Our target is Armadillo repeat containing 7, from placental mammals.

Here is the target sequence: MAQKPKVDPYVGRLGYLQALVSEFQETESQDAKEQVLANLANFAYDPSNYQYLRQLQVLDLFLDSLSEENETLVEFAIGGLCNLCADKANKEYILRAGGIPLIINCLSSPSEETVLSAVTTLMYLSPSGPGSHPELTALPVVQCMLRFSLSANTRLRNLAQIFLEDICSPSQVAEARSWGAHSALGIPLPK

And here is the starting minibinder: SRVEMFEAQYEELEEIHAELLEELEKADGDNKGKLMVRIVDHGSNMKLVMRQLEKAIEEEARQ

Every structure and outcome I describe is computed, and none has been confirmed by experiment.

We begin with K47V, in the binder's second helix. This candidate probably binds the target less well than its parent, the best design so far. The parent's lysine forms a salt bridge with target E113. Valine is short and nonpolar, so it can offer that carboxylate neither a charge nor a hydrogen bond. That is only an inference, because the candidate cannot be placed reliably on the target. We keep K47.

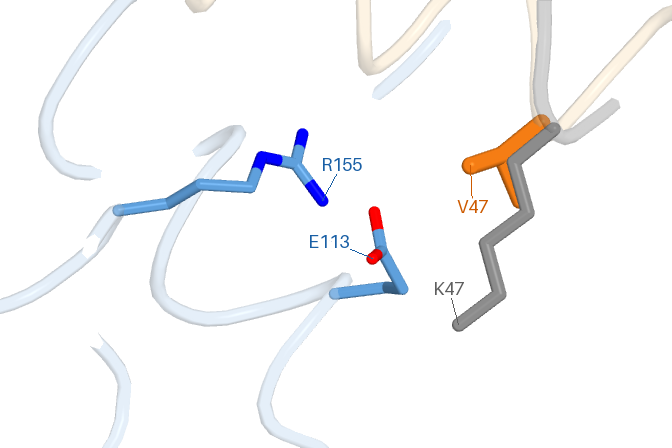
K47V beside target E113 and R155, with the old side chain in gray, the new one in orange and target residues in blue. Each close-up shows one of several predicted models, with close polar atoms joined by dashes; the text follows the consensus of the predictions, so the two can differ.

Introduce K55N, farther along the same helix, and what you get is a predicted decline in binding. Here the lysine pairs with target D31, and a shorter, neutral asparagine would give up that attraction. Again the pose is too uncertain to say what the new residue does, and the parent stays.

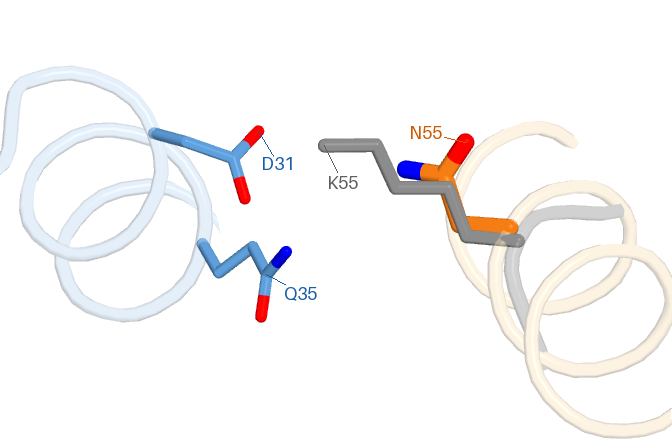
K55N, laid onto the parent's pose, with target D31 and Q35.

For G43E, the outcome is a binder likely to be much tighter than the parent. Glycine, in the middle of the second helix, only grazes target R155, whereas glutamate reaches out and forms a salt bridge with it. Glutamate also favors a helix more than glycine does, which may add to the benefit. Binder D41 loses its contact with target C82, apparently an affordable price. This candidate becomes the parent.

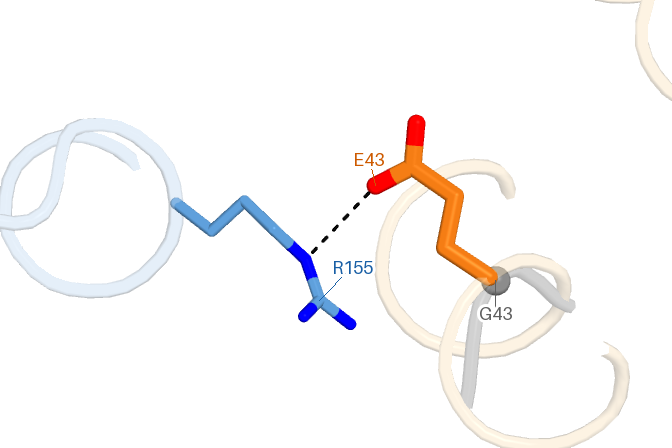
G43E with target R155.

Now take K47N. My guess from the prediction is that it leaves binding about unchanged. In this parent, the lysine lies against target E113 but also near the positive charge of target R155. Asparagine stays against E113, hydrogen-bonds to it and brings no repulsion. Set beside valine, this suggests that polarity matters more here than charge, although the two changes have different parents. We retain the lysine.

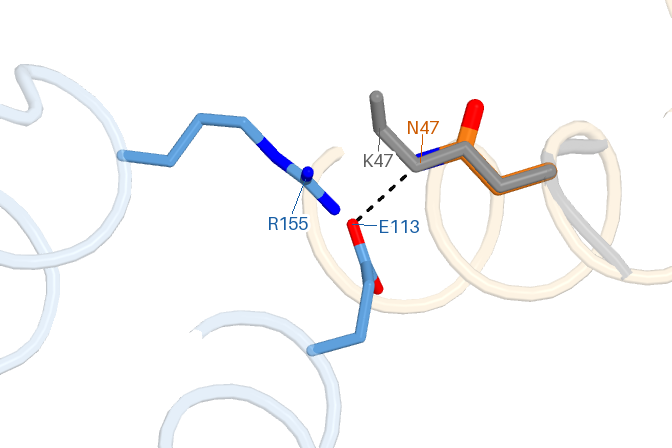
K47N with target E113 and R155.

The G33R candidate's affinity is estimated to be higher than the parent's. Early in the second helix, glycine scarcely reaches target I162. Arginine rests against that isoleucine and target D166, forming a salt bridge with the aspartate. A long side chain with a hydrocarbon stem and a positive tip seems well suited to a spot where greasy surface borders an acidic residue. We carry G33R forward alongside G43E.

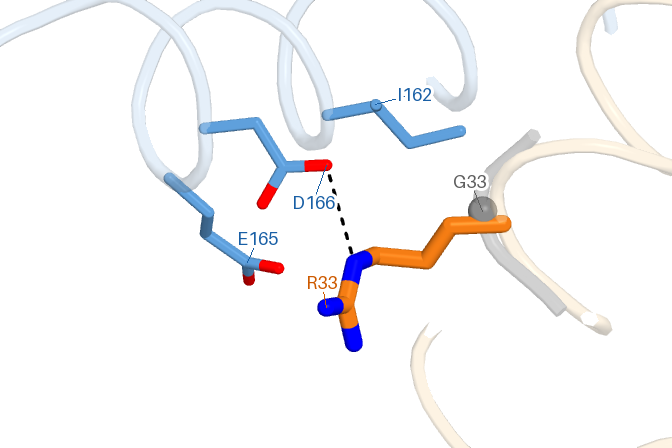
G33R with target I162, E165 and D166.

The computed verdict on Q52S is reduced binding. The glutamine, in the later part of the second helix, touches target A38 and hydrogen-bonds to target N39 and N42. Serine keeps only the bond to N42, and binder Q9 loses its own bond to that residue. New contacts appear elsewhere, including binder F6 against target N39 and a salt bridge from binder K55 to target E34, but they evidently do not compensate. Serine is probably too short for this site, so Q52 stays.

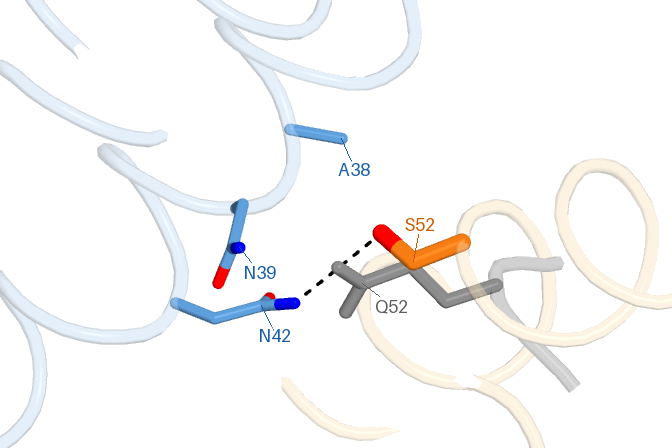
Q52S with target A38, N39 and N42.

The S44R candidate binds the target worse, probably. This small serine in the middle of the second helix hydrogen-bonds to target E113 and R155. Arginine abandons those partners, lying instead along target G79 and C82 and bonding to target N83. Meanwhile, the backbone hydrogen bond between binder V40 and target R155 disappears, as does the bond from binder Q52 to target N42. I infer that the bulky residue unsettles a polar network that serine fits neatly. We keep S44.

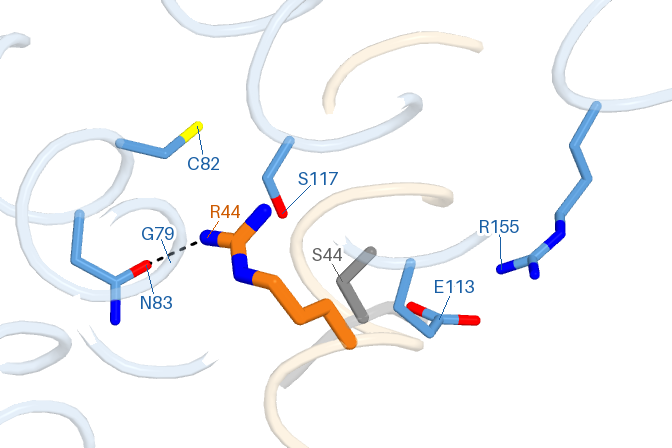
S44R among target G79, C82, N83, E113, S117 and R155.

Introduce M36Y and you get no real shift in predicted binding. Methionine, on the second helix, sits against target N158 and I162. Tyrosine preserves both contacts, reaches target L159 and adds a hydrogen bond to N158. There seems to be room for a ring, but the contacts do not explain why the extra interactions bring no gain. The parent keeps its methionine.

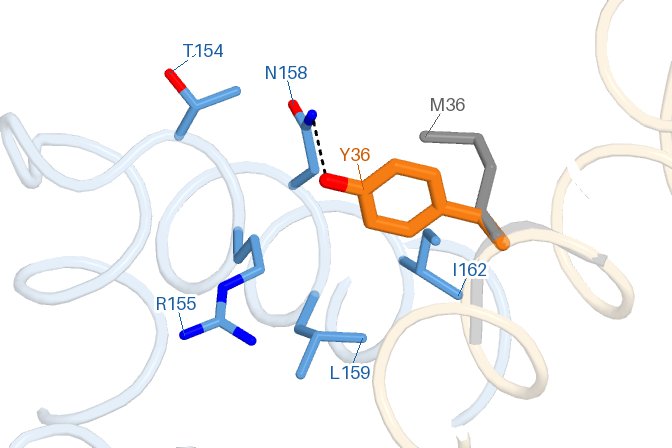
M36Y with target T154, R155, N158, L159 and I162.

With Q9I we move to the binder's first helix, and the candidate is likely a looser binder than the parent. Glutamine hydrogen-bonds to target N42, while isoleucine has no polar group and finds no lasting contact with the target. Binder L48 also loses touch with target A41 and N42, so the glutamine may help seat the neighboring helix as well. Q9 remains.

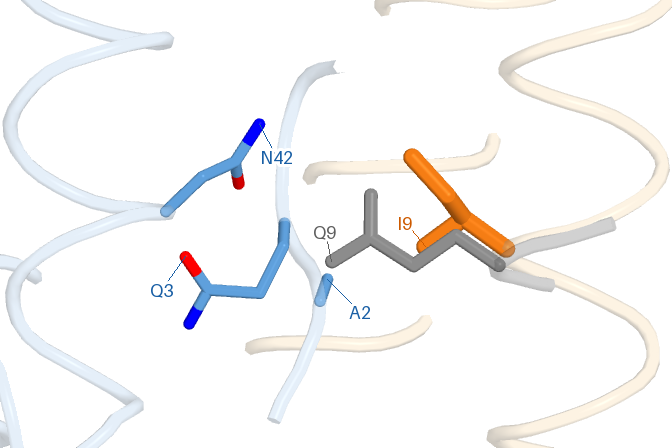
Q9I with target A2, Q3 and N42.

My expectation for L48P is that it greatly weakens binding. Leucine nestles among target A38, A41, N42 and F76, and proline retains only F76. Proline also lacks the backbone hydrogen that a helix needs, so it may distort the second helix. That would fit the losses on either side: binder V40 gives up its backbone bond with target R155, binder R51 its salt bridge with target E75, and binder Q52 its bond to target N39. We keep the leucine.

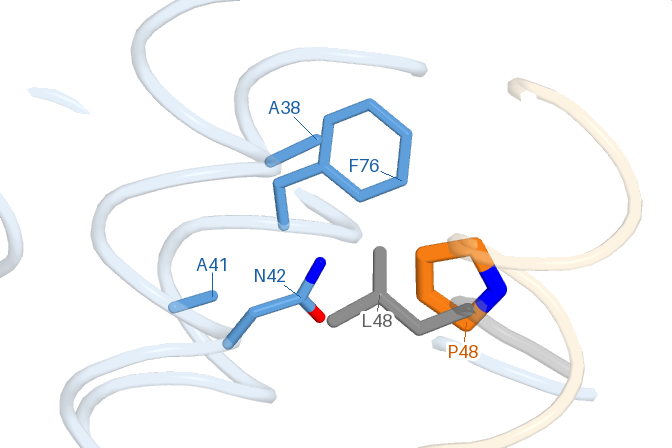
L48P with target A38, A41, N42 and F76.

The E43W candidate's affinity is estimated to be far lower than the parent's. Tryptophan replaces the glutamate that pairs with target R155, putting a large neutral ring where there was a negative charge. Losing the salt bridge is a plausible cause, and crowding may contribute, but there is no dependable pose to check this against. E43 stays.

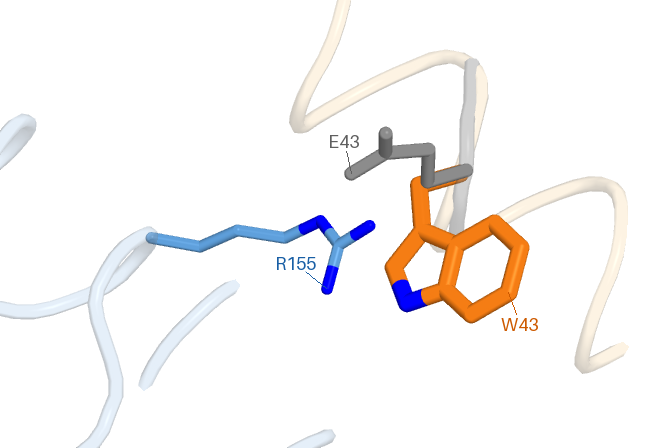
E43W with target R155.

The modelled verdict on R38H is essentially unchanged binding. This second-helix arginine hydrogen-bonds to target Y45, whereas histidine merely brushes target Y45 and Y124. Since the bond goes at no apparent cost, I read this position as a minor contributor. We continue with the same parent.

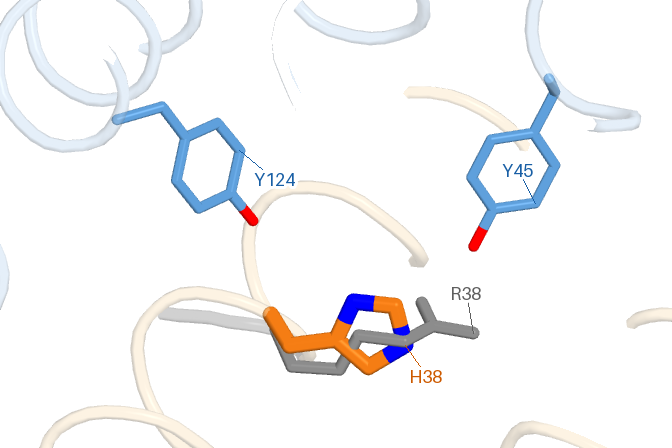
R38H with target Y45 and Y124.

The K55H candidate probably binds about as well as the parent. Lysine pairs with target D31 and leans on target Q35. Histidine loses the salt bridge but stays against Q35 and hydrogen-bonds to it, while binder E59 loses its bond to that glutamine. Recall that asparagine here lowers predicted binding, though in an earlier parent. Perhaps the charge is dispensable when the replacement finds a useful contact of its own. We leave K55 in place.

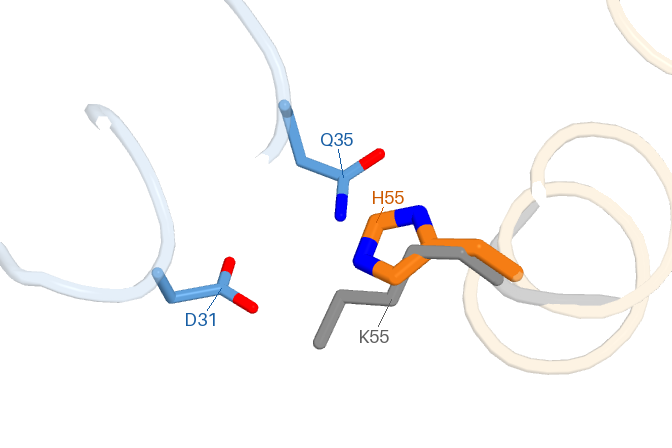
K55H with target D31 and Q35.

Introduce R51H, one helical turn back, and predicted binding hardly moves. Arginine forms a salt bridge with target E75 and lies against target F76. Histidine keeps just the contact with the ring. Elsewhere, binder K55 comes away from target Q35, and binder E59 no longer sits near the like charge of target D31. Relief of that repulsion may offset the losses, or the salt bridge may simply be worth little. The change is not carried forward.

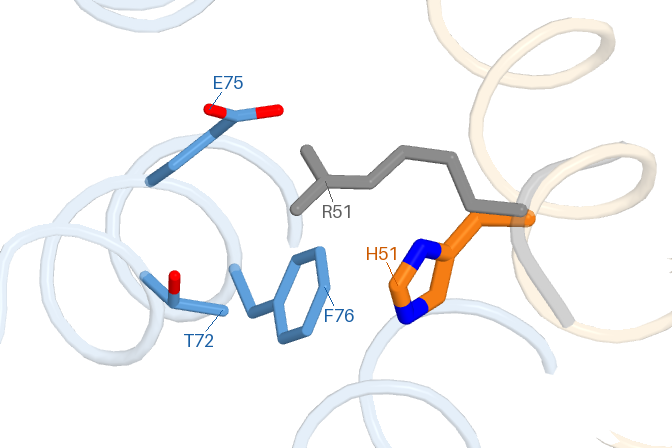
R51H with target T72, E75 and F76.

For E43K, the outcome is a binder likely to be far looser than the parent. The salt bridge with target R155 gives way to a positive charge facing another positive charge. Glycine, tryptophan and lysine all fall well short of glutamate here, and the simplest reading is that R155 favors an acidic partner. We hold on to E43.

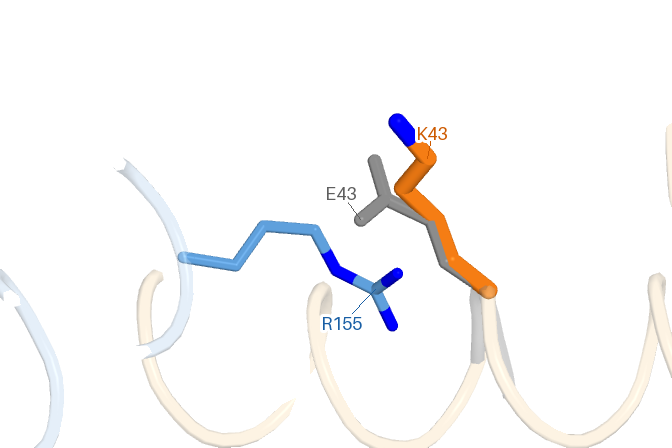
E43K with target R155.

As for Q52H, my guess from the modelling is that it weakens binding. Histidine touches target A38 and N39 and hydrogen-bonds to the backbone of A38, but glutamine's bonds to target N39 and N42 are gone. Taken with serine, this suggests that the site suits a flexible amide long enough to engage both asparagines. The parent keeps Q52.

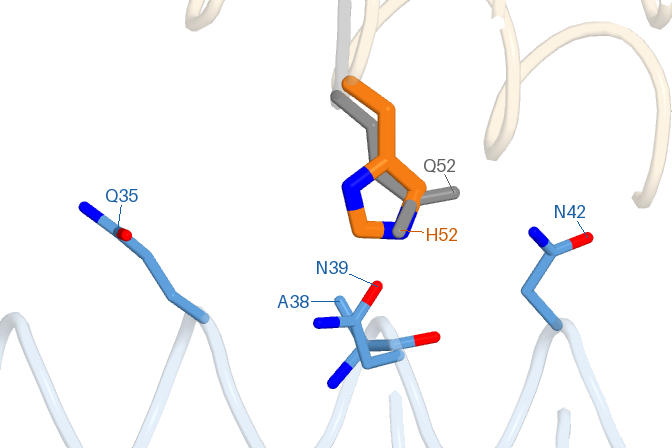
Q52H with target Q35, A38, N39 and N42.

The D41H candidate's affinity is estimated to be higher than the parent's. Aspartate, midway along the second helix, makes only glancing contact with target Y45, C82, N83, T120 and Y124. Histidine settles against Y45, C82, T120 and Y124, and hydrogen-bonds to N83 and Y124. Its polar ring probably suits this tyrosine-lined hollow better than a small carboxylate, which is costly to take out of water. We adopt the change.

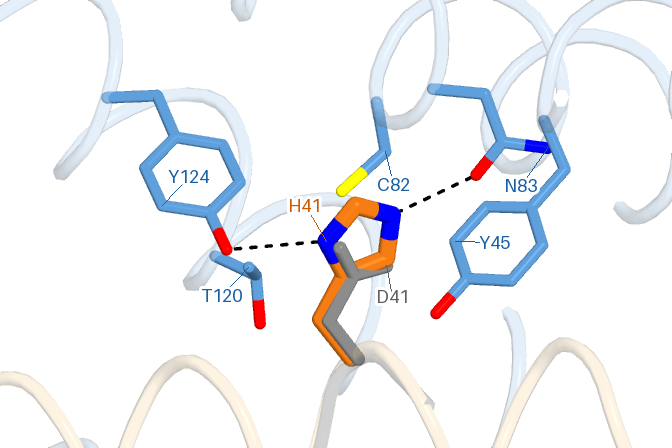
D41H among target Y45, C82, N83, T120 and Y124.

The best design overall therefore combines G33R, D41H and G43E. It is predicted to bind far better than the starting design, and its interface is modelled with confidence.

Here is its sequence: SRVEMFEAQYEELEEIHAELLEELEKADGDNKRKLMVRIVHHESNMKLVMRQLEKAIEEEARQ

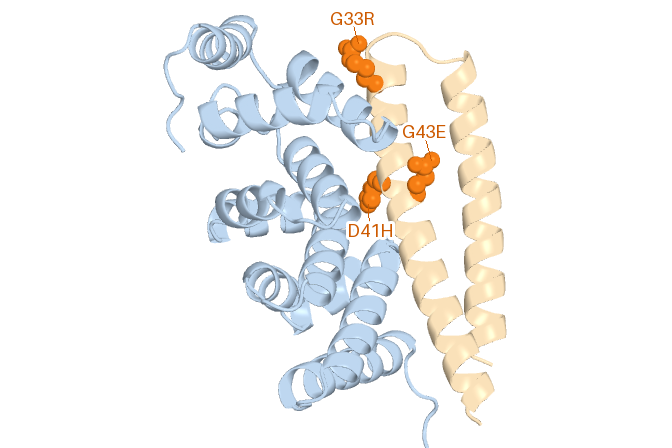
The whole final complex, with the target in pale blue, the binder in pale orange and the side chains that differ from the start as orange spheres.

So what does this target want from a binder? The predictions favor an interface carried mainly by the second helix, with an acid at binder position 43 facing target R155, a long positive side chain at 33 reaching past target I162 to E165 and D166, and a hydrogen-bonding ring at 41 beside target Y45 and Y124.

They also favor keeping a small polar serine at 44, a hydrophobic leucine at 48, and glutamines at 9 and 52 bonded around target N42. Binder V37 and V40 cover nonpolar surface around target L159, though no candidate tests them. There is more latitude at binder positions 36, 38 and 51, while 47 and 55 appear to accept polar replacements that still hydrogen-bond to the target.

What the predictions advise against is a positive charge or a large neutral ring at 43, a bulky residue like arginine at 44, proline within the binding helix, and trading a well-placed polar side chain for one that cannot engage its partners.